# Mutations in a minibinder against a Strongyloidea CHK kinase-like domain

The target was a CHK kinase-like domain-containing protein from Strongyloidea.

Target sequence: MEYKDDIKAVHVYQNVSIEAIKEVLRVKAVLEAKSLKFTEEEKKVFTEKPFSELFAHLFNKSSADGILKQFSQFADGKLMGRAEQLEKILPDLLDFVWADQLADELGMQRVLCHGDLWTTNILWKARGDDVSVVSVIDFQTAHMGCPANDLVRLFSSCLSGKDRREHWKELVEVYYGYLKEEADGMKLPYTLEQLEESYCRFMPLGAFMVVPAIGPLFQLLGKNSDDEESRKQNMEVAIEKTECLLDDMLHYHERNSKLKTEGRTV

Starting minibinder sequence: QSDDEFHEAFEKFVEMMQEAMEELFEKYGGSDDFEEIFDDEFKKVSEEALKDLNDDDKKRFRRYLRYFKRFFKFMFFGAALQ

All structures and effects on binding described here were computed, and none was measured.

## E35->S + Y64->K + R70->H

In the starting binder, E35 in helix 2 grazed target L220. In helix 3, Y64 lay against target L54, Q140 and T141, while R70 hydrogen-bonded to target N121 and formed a salt bridge with D138. The variant was predicted to be harmful and was dropped. It had no reliable pose. Losing the aromatic ring or arginine's reach and charge could explain this, but the mutations were not separated.

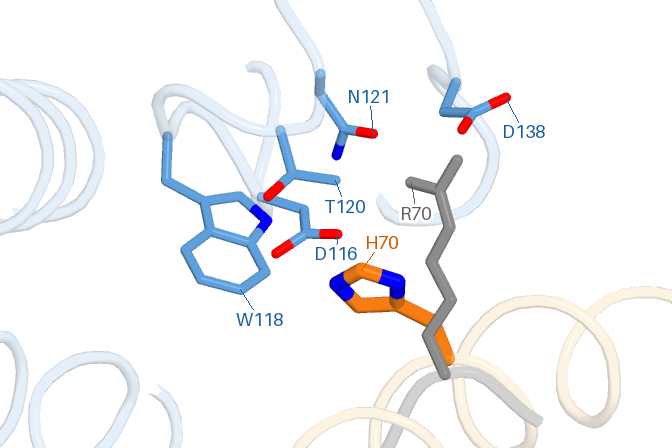
R70->H overlaid on the earlier pose near target D116, W118, N121 and D138, with the old side chain gray, the new one orange and target residues blue. Here and below, any dashes link polar atoms that lie close in one sampled model; a bond that most other predictions lack is treated as absent in the text.

## E35->N + Y67->H

Binder E35 had only its marginal contact, whereas Y67 in helix 3 nestled among target F55, L58, D116, Q140 and T141. The modelled interface deteriorated, and the starting design was retained. The variant could not be placed with confidence. A smaller, more polar histidine may suit F55 and L58 poorly, although E35->N could also have contributed.

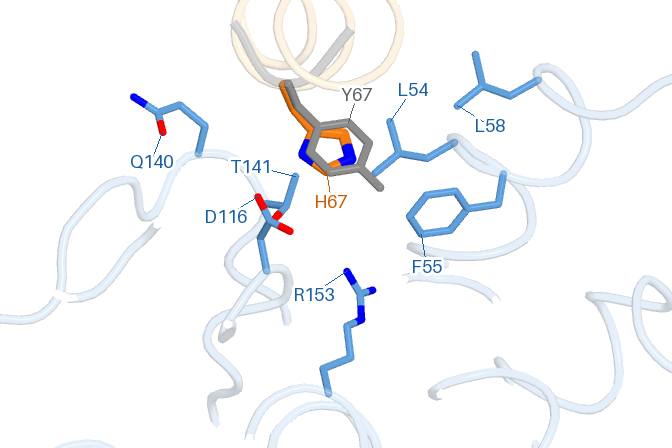
Y67->H with target F55, L58, D116, Q140 and T141.

## H7->N + Y67->F

Binder H7 in helix 1 touched target E53 and hydrogen-bonded to H57, and Y67 occupied the site just described. This pair was predicted to be harmless, but offered no gain and was not kept. Binder N7 preserved the hydrogen bond, and F67 retained the tyrosine's partners except Q140. Binder contacts from position 7 to target E53 and from F68 to target L58 disappeared. The ring at position 67 appeared to matter more than its hydroxyl.

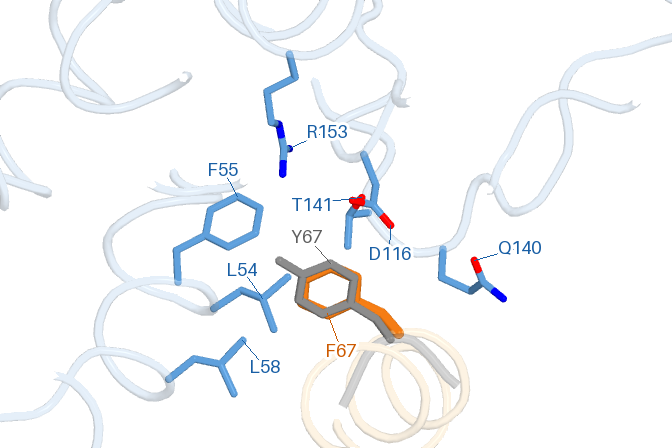
Y67->F with target F55, L58, D116, Q140 and T141.

## F74->I

Binder F74 in helix 3 rested on target L217. The mutation was predicted to be helpful, and this variant became the best design so far. I74 kept L217 and also met target W118, A213 and P216. The compact, branched side chain probably fitted this nonpolar patch more closely than a flat ring.

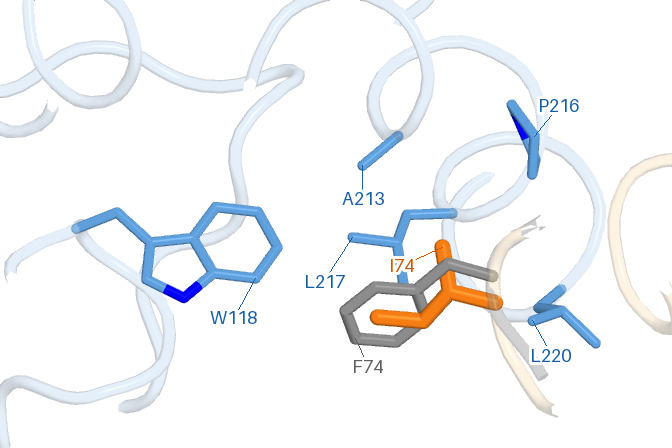
F74->I with target W118, A213, P216 and L217.

## Y67->F + F72->M

Binder Y67 and F72, both in helix 3, each touched target L58, with Y67 also reaching F55 and nearby polar residues. With both replaced, the modelled interface deteriorated sharply and the variant was discarded. No dependable pose emerged. Because Y67->F had been tolerated earlier, F72->M was the likelier cause, though the accompanying mutation and background both differed.

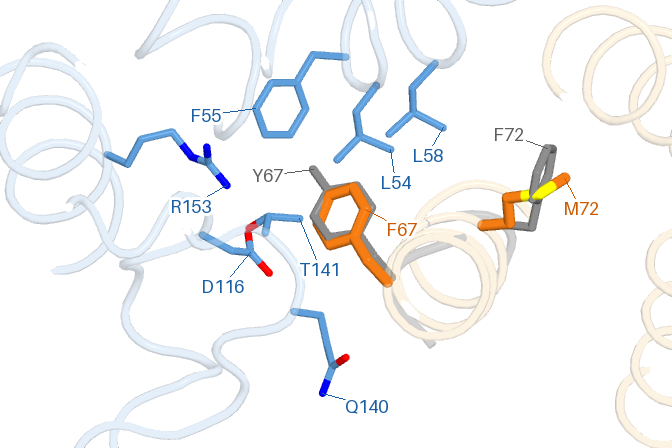
Y67->F + F72->M with target L54, F55, L58, D116 and T141.

## F10->H + I74->A + G78->S

Binder F10 in helix 1 contacted target L54, H57 and L58. In helix 3, I74 covered the patch around target A213, and G78 brushed P216, Q219 and L220. The combination was predicted to be very harmful, so the F74->I design stood. The binder's placement became uncertain. Histidine added polarity and alanine removed nonpolar bulk, potentially weakening separate patches at once, but no single cause could be assigned.

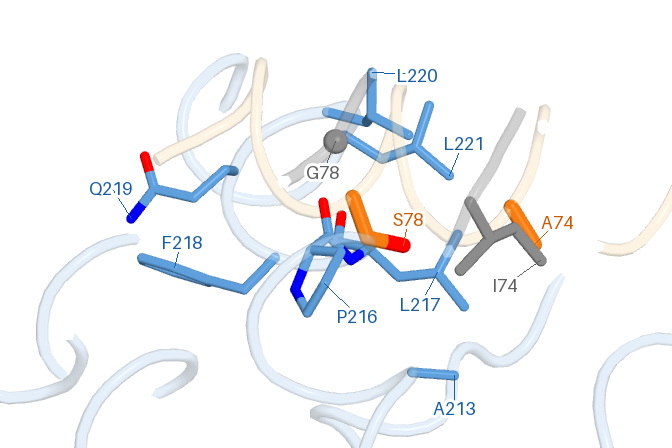
I74->A + G78->S overlaid on the earlier pose near target A213, P216, L217, Q219 and L220.

## F10->Y

This variant changed only binder F10, the ring against target L54, H57 and L58. A severe deterioration of the modelled interface followed, and phenylalanine was retained. No trustworthy pose was found. Tyrosine adds just a hydroxyl, suggesting that this leucine-lined site could not accommodate the extra polar group.

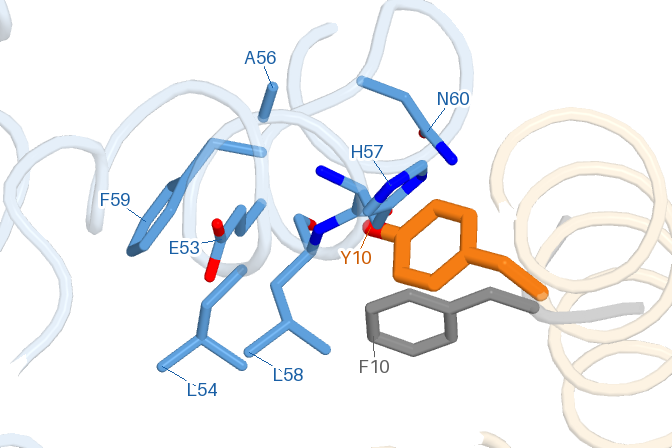
F10->Y overlaid on the earlier pose near target L54, H57 and L58.

## E11->D + V14->A

In the best design so far, binder E11 and V14 in helix 1 lightly touched target H57, and V14 also grazed N60. Shortening both was predicted to be harmful, and neither change was kept. D11 gained a hydrogen bond to H57, but A14 had no consistent target contact. The new bond may not have offset lost nonpolar contact or aspartate's weaker preference for helices.

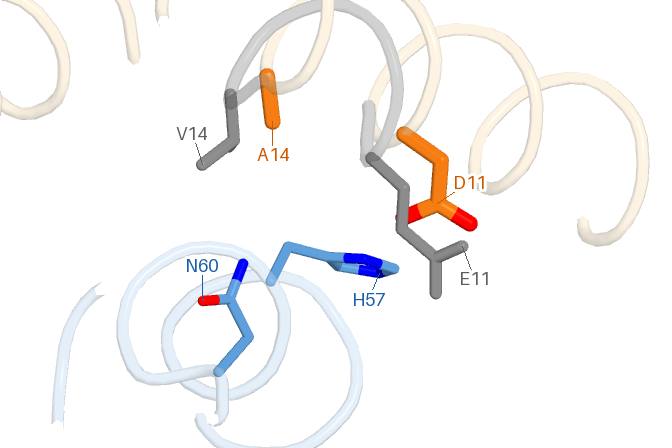
E11->D + V14->A with target H57 and N60.

## R66->S + F68->I

In helix 3, binder R66 formed a salt bridge with target D138, and F68 sat against target L54 and L58. The modelled interface improved greatly, making this the best design so far. S66 gave up the bridge and only skimmed target Q140, while I68 kept both leucines. Elsewhere, binder F6 met target E53, binder Y64 hydrogen-bonded to E53, and binder Y67 reached target L54. Smaller side chains may have let the helices settle more closely, although neither mutation could be credited alone.

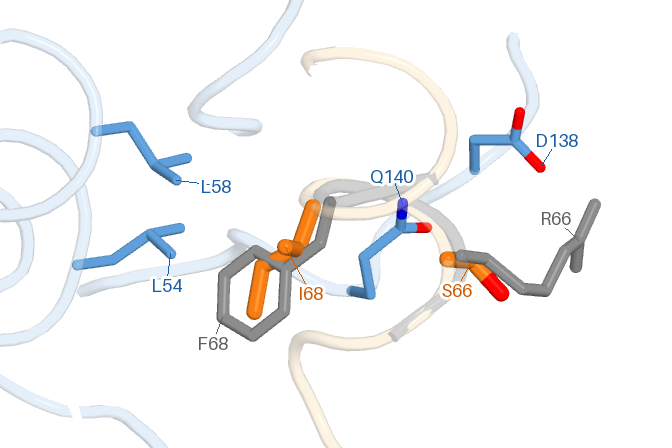
R66->S + F68->I with target L54, L58, D138 and Q140.

## I68->M + R70->Y + M75->N

All these binder positions lay in helix 3. I68 touched target L54 and L58, R70 now paired with target D116 and leaned on W118, and M75 contacted target I67 and P212. The variant was predicted to be strongly harmful and was set aside. It lacked a convincing pose. Removing the charge opposite D116 or placing a polar amide on a nonpolar patch could each have been responsible, and I68->M was not excluded.

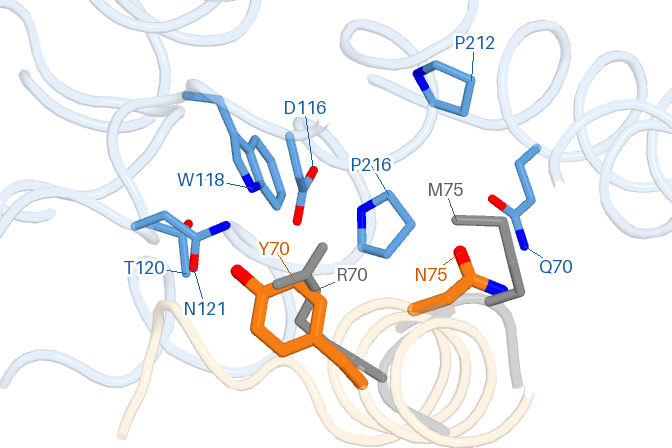
R70->Y + M75->N overlaid on the earlier pose near target D116, W118, Q70 and P212.

## R60->K

Binder R60 in helix 3 made a salt bridge with target E53. Although the charge was preserved, the modelled interface deteriorated and the variant was not adopted. K60 still touched E53 but formed no bridge, and binder F6 lost its contact with E53. In this setting, the shorter lysine may have been less well placed to pair with the carboxylate.

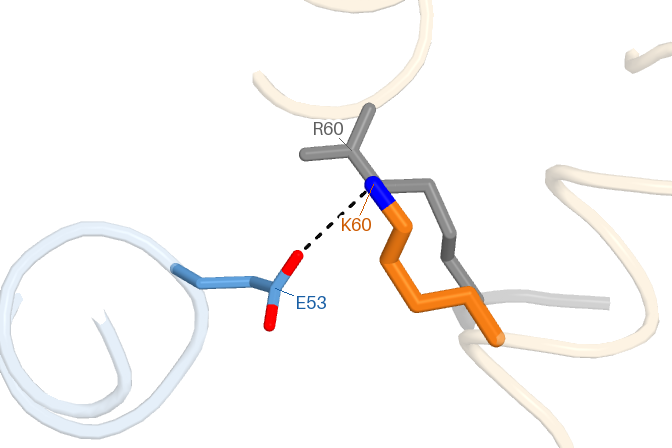
R60->K with target E53.

## F6->W + R60->K + L65->G

Binder F6 in helix 1 and R60 both engaged target E53, whereas L65 in helix 3 had no persistent target contact. Together the mutations were predicted to be helpful, and all were carried into the best design so far. W6 lay against E53 and hydrogen-bonded to its backbone, and this time K60 formed the salt bridge. Binder S66 gained a hydrogen bond to target Q140, while binder Y67 lost target L54.

Tryptophan's ring NH offers a donor that phenylalanine lacks and may have helped organize this site, but its effect was not isolated. G65 remained out of contact, leaving its role unexplained.

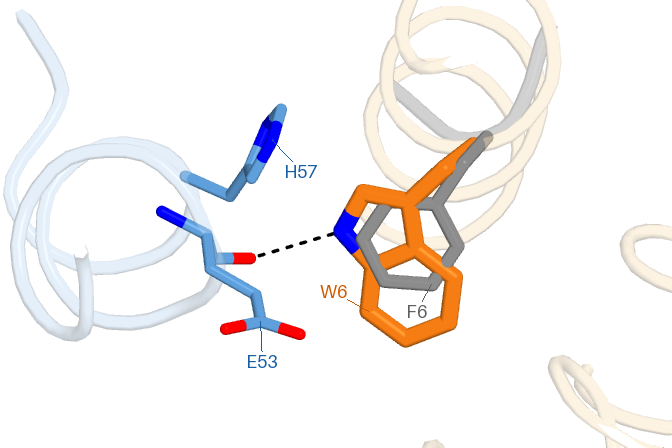
F6->W with target E53 and H57.

## F10->M + S66->R

Binder F10 still spanned target L54, H57 and L58, and S66 hydrogen-bonded to target Q140. The modelled interface was essentially unchanged, so the best design so far stayed in place. M10 touched only H57, while R66 restored the salt bridge to target D138. Opposing effects may have cancelled. Alternatively, nonpolar methionine may simply have been tolerated where more polar side chains were not.

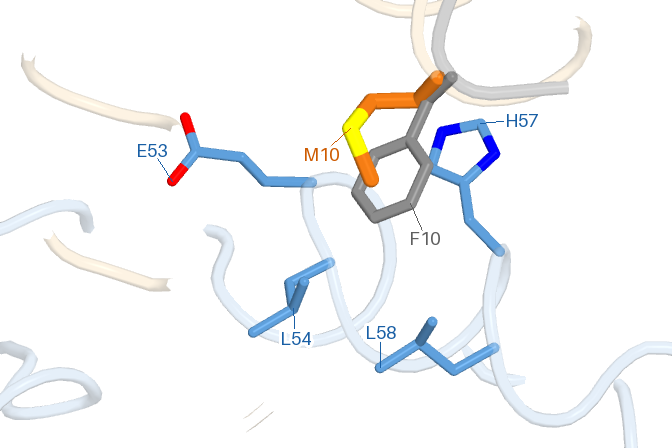
F10->M with target L54, H57 and L58.

## F72->L + I74->L

By this stage binder F72 only grazed target L58, and I74 contacted target A213, P216 and L217. These conservative changes were predicted to be highly harmful and were rejected. L72 made no lasting target contact, and L74 lost P216. Binder V14 lost target H57, while binder R63 gained a hydrogen bond to the backbone of target A142. These modest shifts did not fully explain so large an effect. Isoleucine's branching may matter, or F72 may support the binder's own fold.

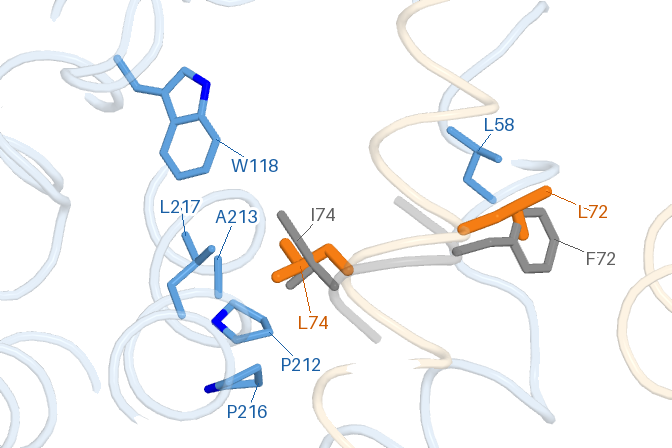
F72->L + I74->L with target L58, A213, P216 and L217.

## Final design

The best design overall carried F6->W + R60->K + L65->G + R66->S + F68->I + F74->I. Its interface was modelled with confidence and was predicted to be much better than the starting one.

Final sequence: QSDDEWHEAFEKFVEMMQEAMEELFEKYGGSDDFEEIFDDEFKKVSEEALKDLNDDDKKKFRRYGSYIKRFFKIMFFGAALQ

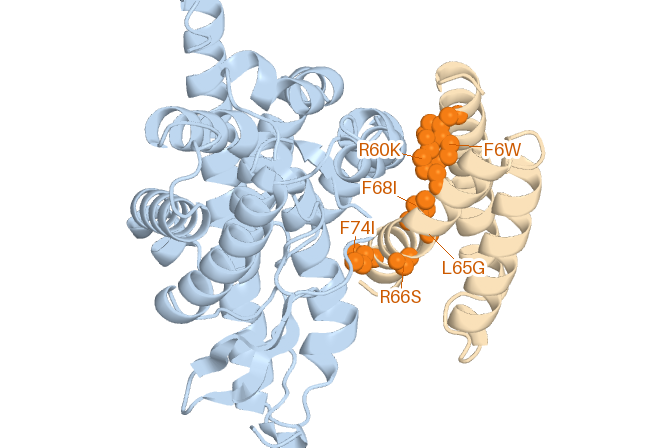
The final complex, with the target pale blue, the binder pale orange and side chains that differ from the start as orange spheres.

## What the predictions favored

The predictions favored nonpolar coverage of target L54, F55, L58 and F59 by binder F10, Y67, I68 and F71, although F71 was never varied. Position 67 accepted phenylalanine in one pairing, and position 10 accepted methionine in another. At the patch around target A213, P216 and L217, isoleucine at binder position 74 gave the only predicted gain traced to a single mutation. Binder M75 extended the nonpolar contact to target I67 and P212.

Around these patches, the favored design engaged target E53 with hydrogen bonds from binder W6 and Y64 and a positive charge at position 60, where lysine's value depended on context. It also placed a hydrogen-bonding residue at binder position 7 beside target H57, and binder R70 opposite target D116. A salt bridge from binder position 66 appeared dispensable.

The clearest mutation to avoid was F10->Y. With less certainty, because they were changed in combinations, the predictions also argued against histidine at binder position 10 or 67, shortening E11 and V14, alanine or leucine at 74, and replacing Y64, R70, F72 or M75 with the residues tried.